The target is a ferritin/DPS domain-containing protein from Actinomycetota.

Target sequence: MEGRLVDAEDSMRDVTADELQEELRDLLCLAVVGDHVRWVATGEEAAELAEWLVDATARWRSWADEMAKHLVALGVAPDGRVRSLAKDIPLNWVPDGWLPVDEARRLLADRLRAVAGSANYRRSQASDPDIVRMFDAVCSGLEAQTRAQTT

Starting minibinder: MRRARFKSEEDREWYERLLALVLENIELRARLIVEEGGTEEDIEDLGKFIKRWGKRLAIQLAYALEVE

Backbone model:
């Protein structure tokens, strides 16, 4: 696809696309971690956490889909490949084996806070009101989820 | 000169856990390159990781700190 102003549009698209790509991968990393944790969490409250994660992972994947749709609208191929996600170990690393539920909650809260902080920064760098609104929704949701895991 | 400090002990502990994960990843990947015979692409990928996560660590630190 062609027919765009070269310097201004390309520069604006590149900055926005980079931020959307990073957010997409952050959210997919959360979803991968969430699926894993709901399988391996142990303890009396593990079933409650697993149910919470079913809903949370669905929300993370829904937000990821929103980021991908915006990338497509910009003419940029979204990159959600497993190979790309694997390179971001700080977000998708979990201990081997069973995971006591209290440790699982702390791990999730740490990841949620890291992703929320990055999303908040990306919001502050965006000038498009639609992008700002989308990151606002993600930030609010992640902060609420973080509170749920630290209460 | 103004001094920065963590907003709380909880914020400091959280940041230190995040920093530790990033540093462990760098160490692991560097060790694998050396011990397993990594490629120039592996070295470049590690460099990109360090650059990206260095920025993210600075952003997270700024949110965890207050300035007096």
């Amino acid at each position: 696809m062609e027919g765009r102003l070269v310097d201004a549009e390309d520069s604006m698209r590149d900055v926005t696309a980079d931020e959307l790509q990073e957010e997409l991968r952050d959210l997919l990393c959360l979803a991968v971690v969430g699926d894993h944790v709901r399988w391996v969490a142990t303890g009396e409250e593990a079933a409650e956490l697993a149910e919470w994660l079913v809903d949370a992972t669905a929300r993370w994947r829904s937000w990821a889909d929103e980021m991908a749709k915006h990338l497509v609208a910009l003419g940029v191929a979204p990159d959600g490949r497993v190979r790309s996600l694997a390179k971001d170990i700080p977000l998708n690393w979990v201990p081997d084996g069973w995971l006591p539920v209290d440790e699982a909650r702390r791990l999730l809260a740490d990841r949620l806070r890291a992703v929320a902080g990055s999303a908040n920064y990306r919001r502050s760098q965006a000038s498009d009101p639609d992008i700002v609104r989308m990151f606002d929704a993600v930030c609010s949701g992640l902060e609420a989820q973080t509170r749920a895991q630290t209460t | 000169m103004r001094r920065a400090r963590f907003k709380s002990e909880e914020d400091r502990e959280w940041y230190e856990r995040l920093l530790a994960l990033v540093l462990e990843n760098i160490e692991l990947r560097a060790r694998l390159i050396v011990e397993e015979g990594g490629t120039e692409e592996d070295i470049e990928d590690l460099g990109k990781f360090i650059k990206r996560w260095g920025k993210r660590l600075a952003i997270q630190l700024a949110y965890a700190l207050e300035v007096e």

None of these binders was made or assayed, so every structure and binding effect described here is a prediction.

The first variant had asparagine in place of the binder's Arg17, a first-helix residue that formed a salt bridge with the target's Asp110 and lay against its Arg106 despite their like charges. It ranked lower than the starting design, which remained the parent sequence. The model could not place the variant reliably, so loss of the salt bridge was only a plausible explanation.

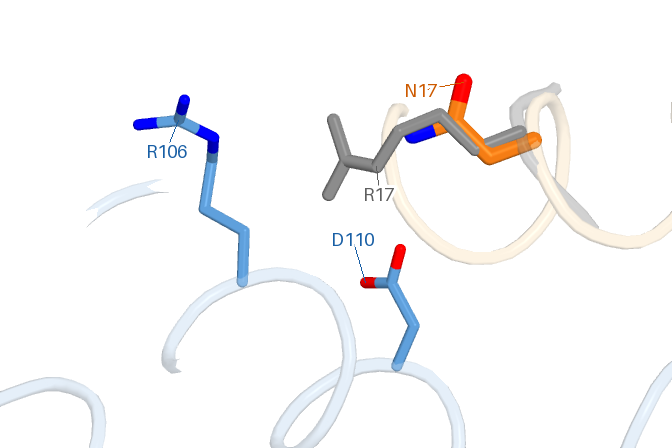
Asparagine in place of Arg17, with the old side chain in gray, the new one in orange and the target's Arg106 and Asp110 in blue. Each close-up shows one of several predicted models, with close polar atoms joined by dashes; the discussion ignores those that don't recur across predictions.

On the second helix came lysine in place of Arg56 and asparagine in place of Gln60. Arg56 had paired with the target's Asp26, hydrogen-bonded to its Ser118 and sat near its positive Arg122, while Gln60 had bonded to the target backbone at Ala114. Computed binding went up sharply, and this became the parent sequence. Lys56 kept only the Asp26 salt bridge, Asn60 kept the backbone bond, and the binder's Tyr63 gained contacts with the target's Ala116 and Glu143. The shorter side chains may have let the helix seat better, though neither could be credited alone.

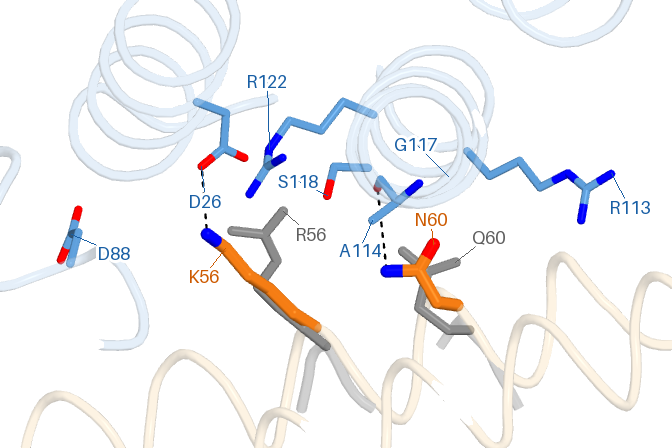
Lysine in place of Arg56 and asparagine in place of Gln60, with target residues including Asp26, Ala114, Ser118 and Arg122.

Glutamate was then tried in place of Leu21, which rested on the target's Trp93. By the model, this variant was far less likely to bind. Glu21 found a salt bridge with the target's Arg111, but that apparently could not repay the cost of losing nonpolar packing and bringing a charge up to the tryptophan.

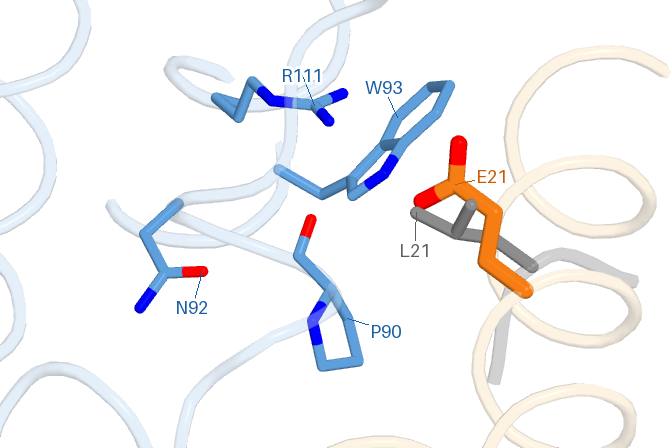
Glutamate in place of Leu21, with the target's Pro90, Trp93 and Arg111.

Another variant combined alanine in place of Trp14 with threonine in place of Asn60. The tryptophan had covered the target's Asp110, Arg113 and Ala114 and hydrogen-bonded to the Asp110 backbone; the asparagine had bonded to the backbone of Ala114. The ranking hardly moved, and the parent sequence stayed. Ala14 touched only Arg113 and Thr60 just grazed Ala114, so the lost contacts seemed to matter less than their appearance suggested.

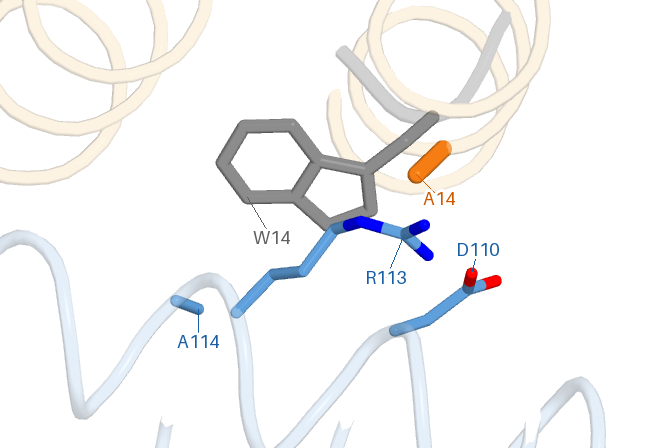
Alanine in place of Trp14, with the target's Asp110, Arg113 and Ala114.

Methionine in place of Glu24, which had no lasting target contact, was paired with asparagine in place of Asp45, the partner of the target's Lys87. Computed binding stayed about level, and neither was kept. Met24 only brushed the target's Leu91 and Asn92, and Asn45 let go of the lysine, suggesting that this salt bridge contributed little.

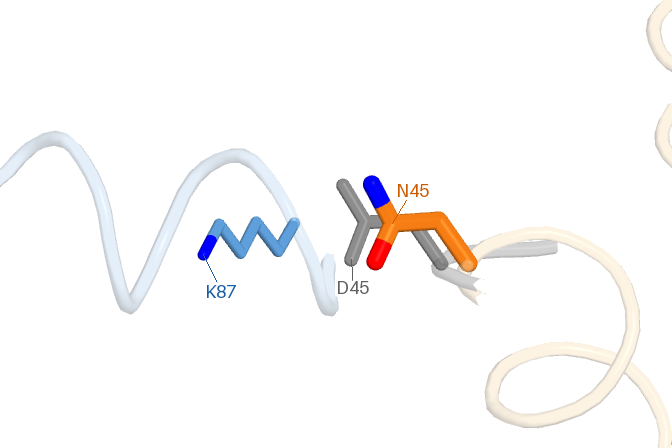
Asparagine in place of Asp45, with the target's Lys87.

Next came valine in place of Leu21, the residue against the target's Trp93, with tyrosine in place of Leu28, which made no consistent contact. The variant was predicted to bind worse. Val21 lay on the target's Pro90 instead, and Tyr28 found no partner. Valine was probably too short to reach the tryptophan, although the tyrosine may have shared the blame.

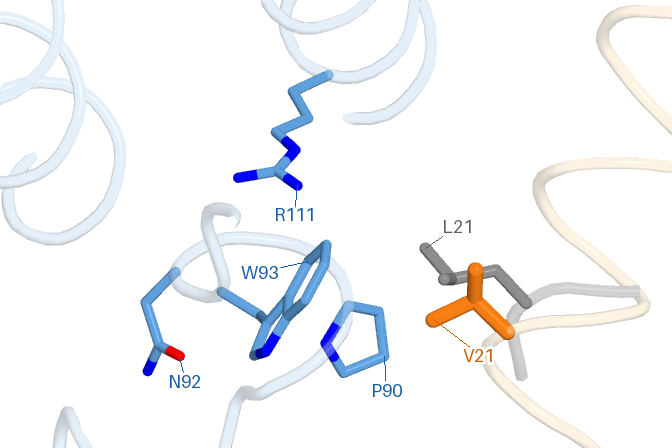
Valine in place of Leu21, with the target's Pro90, Asn92 and Trp93.

Glutamine in place of Arg17 again altered the residue that spanned the target's Arg106 and Asp110. Computed binding went down steeply. Gln17 scarcely reached Asp110, and with both neutral amides now ranking below arginine, the position appeared to need its reach and positive charge.

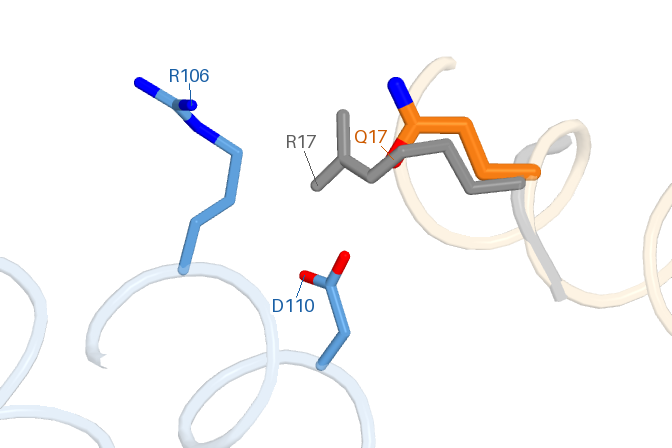
Glutamine in place of Arg17, with the target's Arg106 and Asp110.

Serine was put in place of Glu10, a first-helix residue that only skimmed the target's Arg113. This mutation was expected to hurt. Ser10 touched the arginine just as lightly, so local contacts did not explain the result, though a negative charge near Arg113 may have been useful even without close pairing.

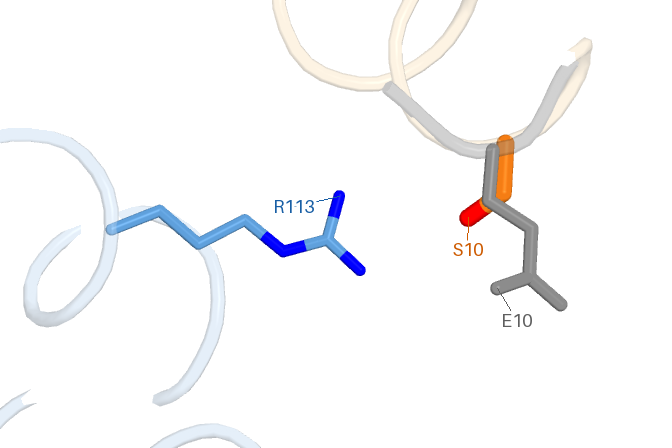
Serine in place of Glu10, with the target's Arg113.

Serine was also tried in place of Asn25, which sat against Pro90 in a target loop. The variant was predicted to bind better and became the parent sequence. Ser25 stayed on the proline and added a hydrogen bond to the backbone of the target's Leu91, while the binder's Phe49 gained packing on the target's Ile89. A small hydroxyl side chain probably let the loop come close, even as the binder's Asn60 lost its hold on the target's Ala114.

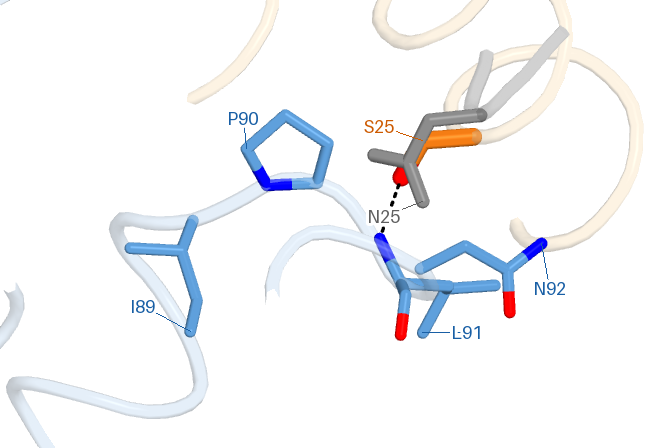
Serine in place of Asn25, with the target's Ile89, Pro90, Leu91 and Asn92.

Valine in place of Leu18 was combined with serine in place of Tyr63. The leucine had packed between the target's Trp93 and Ala114, and the tyrosine had lain over its Gly117 and Asn120, bonding to the Tyr121 backbone. The pair ranked lower. Val18 retained only Trp93 and Ser63 lost contact, so reduced packing at either site could have been responsible.

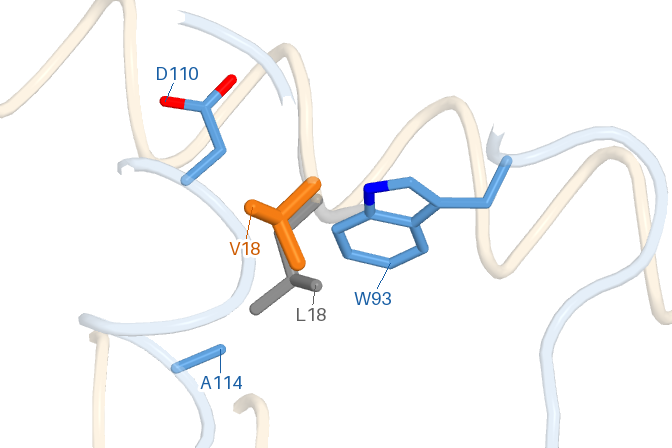
Valine in place of Leu18, with the target's Trp93 and Ala114.

The following variant had glutamate in place of Lys55 and histidine in place of Lys56. Lys55 had paired with the target's Glu19 and leaned on its Tyr121, and Lys56 had paired with its Asp26 while lying near Arg122. The model judged it less likely to bind. Glu55 reached Arg122 but faced the target's Glu19 and Glu22, and His56 traded its salt bridge for a hydrogen bond to the target's Ser118. This acidic patch seemed to prefer positive partners, though the two effects could not be separated.

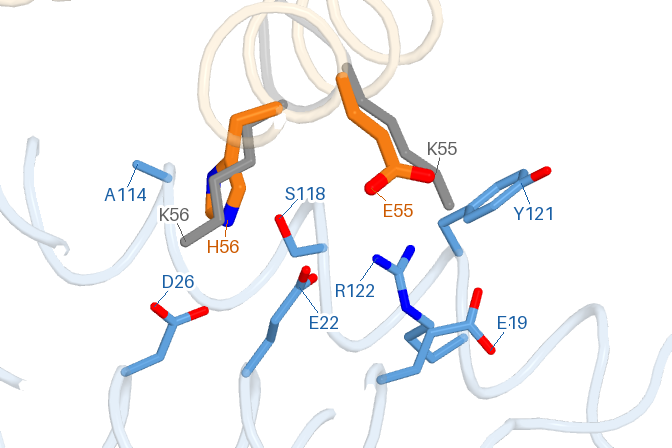
Glutamate in place of Lys55 and histidine in place of Lys56, with the target's Glu19, Glu22, Asp26, Ser118 and Arg122.

Glutamate in place of Phe49 changed a second-helix residue that lay across the target's Asp88, Ile89 and Pro90. Computed binding went down. Glu49 paired with the target's Arg25 and touched its Lys87, but the binder's Leu18 and Leu21 came off the target's Trp93. As at position 21, a new salt bridge seemed a poor exchange for nonpolar packing.

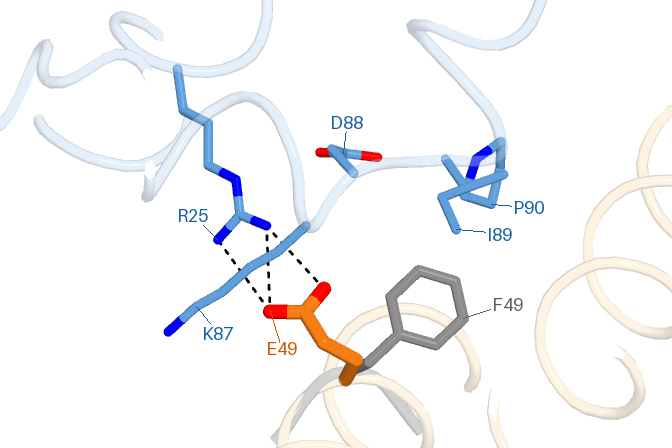
Glutamate in place of Phe49, with the target's Arg25, Lys87, Asp88, Ile89 and Pro90.

Alanine was tried in place of Glu41, which bridged to the target's Arg83 and Lys87. Predicted binding was essentially unchanged, and the glutamate stayed. Ala41 made no lasting contact, so those ion pairs were probably worth little, as is common where water competes for the charges.

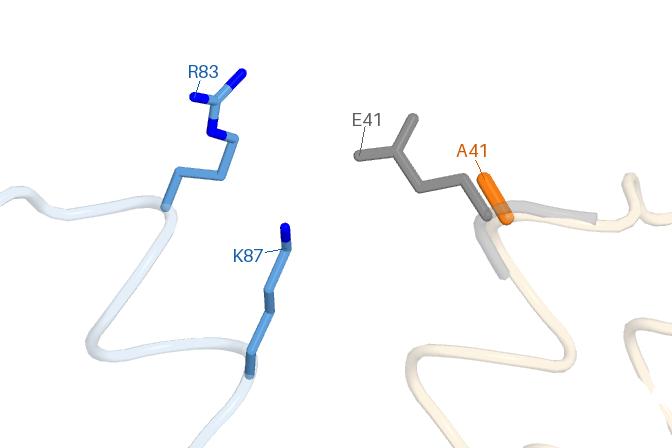
Alanine in place of Glu41, with the target's Arg83 and Lys87.

Leucine went in place of both Glu24 and Arg52. The glutamate now hydrogen-bonded to the target's Asn92, while the arginine touched its Glu22, paired with Asp88 and bonded to the Lys87 backbone. The variant ranked about even with the parent sequence and was not adopted. Leu24 lost contact, but Leu52 still packed on Glu22 and Asp88, hinting that this packing could suffice without a charge.

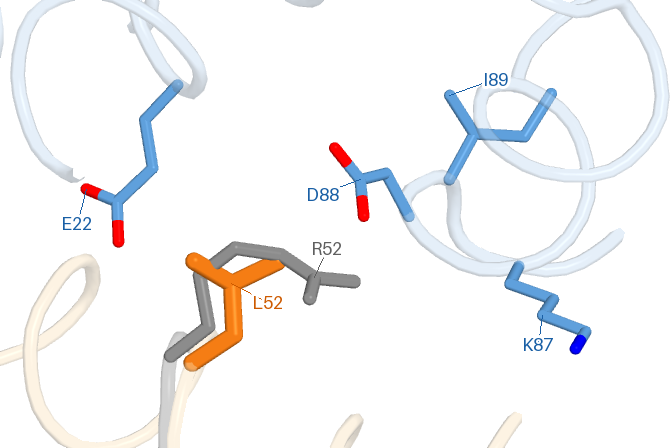
Leucine in place of Arg52, with the target's Glu22, Lys87 and Asp88.

Methionine was placed in the first helix in place of Asp11, which formed a salt bridge with the target's Arg113. The mutation was expected to help, and it joined the parent sequence. Met11 packed on Arg113, and the binder's Glu10 took over the salt bridge. The gain plausibly came from covering the arginine's aliphatic stem while its charge still had a partner.

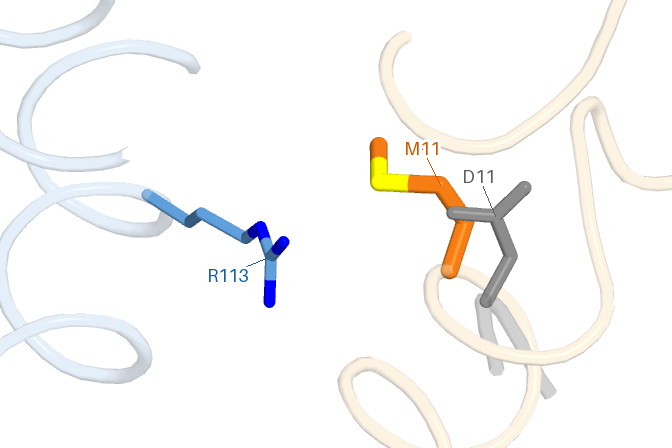
Methionine in place of Asp11, with the target's Arg113.

Aspartate in place of Glu41 shortened a side chain that now paired with the target's Arg83. It made no real difference to computed binding and was left out. Asp41 held no steady contact, supporting the earlier inference that this salt bridge was dispensable.

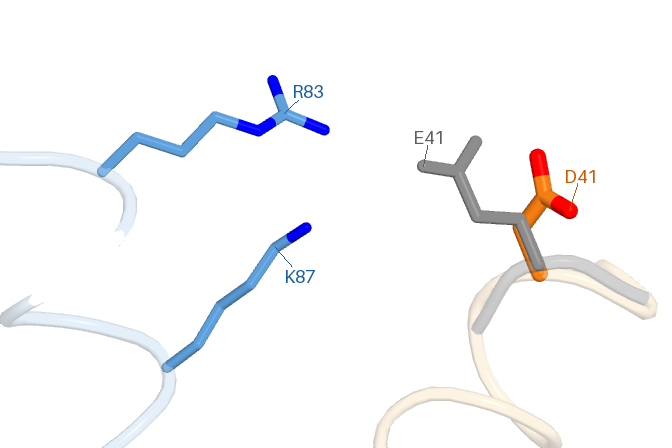
Aspartate in place of Glu41, with the target's Arg83 and Lys87.

Leucine in place of Ser25 came with tyrosine in place of Arg52. The serine had touched the target's Pro90 and bonded to its Leu91 backbone; in this parent, the arginine paired with the target's Asp26 and lay on its Asp88. The variant was predicted to bind much worse. Tyr52 hydrogen-bonded to Asp88 but lost Asp26, and Leu25 packed on the target's Ile89 and Pro90 without the backbone bond. Several neighbouring first-helix contacts also vanished, so the leucine may have crowded the loop, though its effect was not isolated.

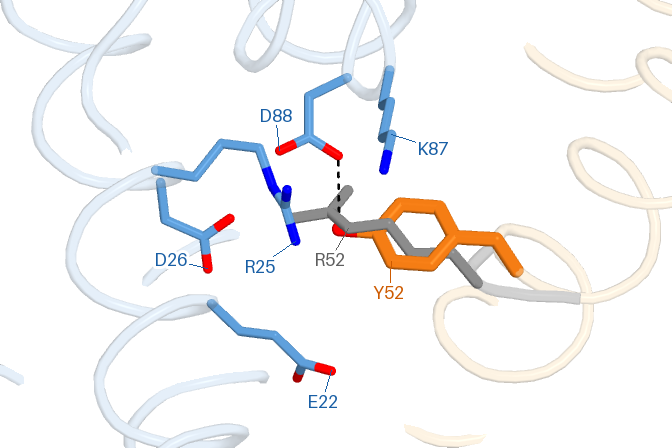
Tyrosine in place of Arg52, with the target's Asp26, Lys87 and Asp88.

Tyrosine in place of Glu10, by now paired with the target's Arg113, was combined with lysine in place of Arg17, which spanned the target's Arg106 and Asp110. This ranked far lower. Tyr10 only grazed the target's Arg113 and Thr150, and Lys17 kept the Asp110 salt bridge but no longer packed on Arg106. Both positions had been sensitive on their own, so either could have caused the drop.

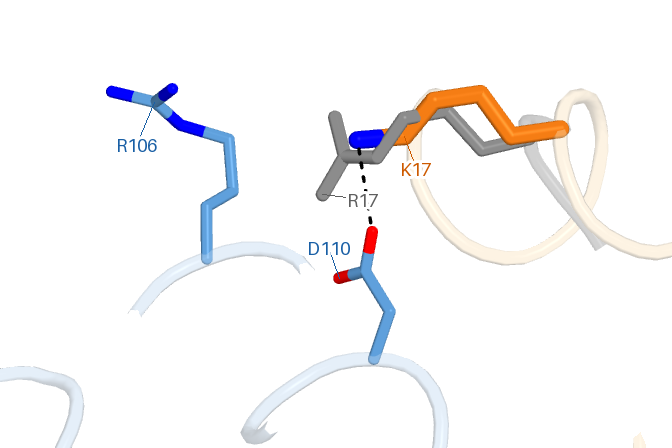
Lysine in place of Arg17, with the target's Arg106 and Asp110.

Lysine in place of Glu10 and asparagine in place of Arg52 altered the partners of the target's Arg113 and Asp26, respectively. Computed binding fell. Lys10 left Arg113 and barely met the target's Thr150, while Asn52 made only slight contact with its Asp88. Reversing the charge beside Arg113 was a likely cost, though the shorter side chain at 52 may have added to it.

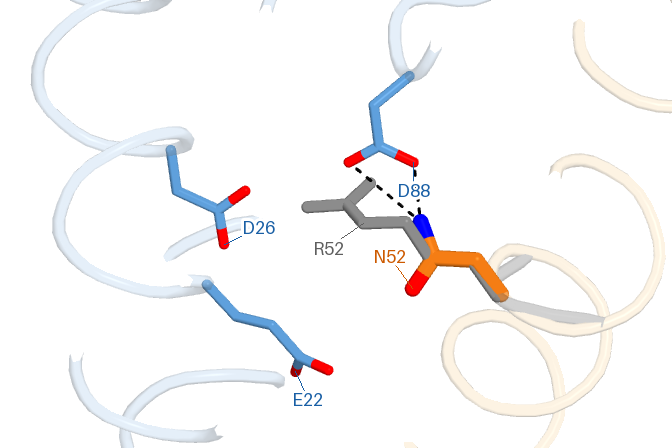
Asparagine in place of Arg52, with the target's Glu22, Asp26 and Asp88.

The best design carried methionine in place of Asp11, serine in place of Asn25, lysine in place of Arg56 and asparagine in place of Gln60. It ranked far above the start, with a confidently predicted interface.

Final sequence: MRRARFKSEEMREWYERLLALVLESIELRARLIVEEGGTEEDIEDLGKFIKRWGKKLAINLAYALEVE

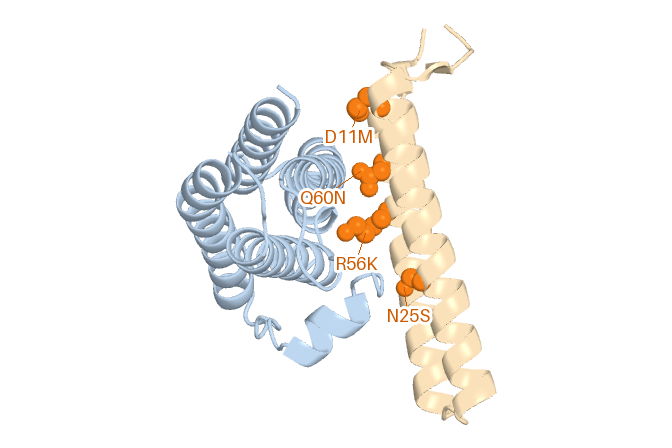
The whole final complex, with the target in pale blue, the binder in pale orange and the side chains that differ from the start as orange spheres.

Overall, the predictions favored a close, largely nonpolar fit to the target's loop from Ile89 to Trp93, with the binder supplying leucine at 21, phenylalanine at 49 and a small serine at 25 to bond to the backbone. Along the target's Arg106 to Arg113 stretch, they favored the binder's Arg17 opposite Asp110, and its Glu10 and Met11 sharing Arg113. Lysines at binder positions 55 and 56 suited the target's Glu19 and Asp26, and Leu18 and Tyr63 looked worth keeping, though the evidence for these came from paired mutations.

Binder positions 24, 41 and 45 appeared tolerant, as did 14 and 60 in one combined variant, and 52 accepted leucine in another. The predictions argued against replacing Arg17 or Glu10, shortening Leu21, adding bulk at 25, and above all giving up hydrophobic packing on the loop to gain a salt bridge.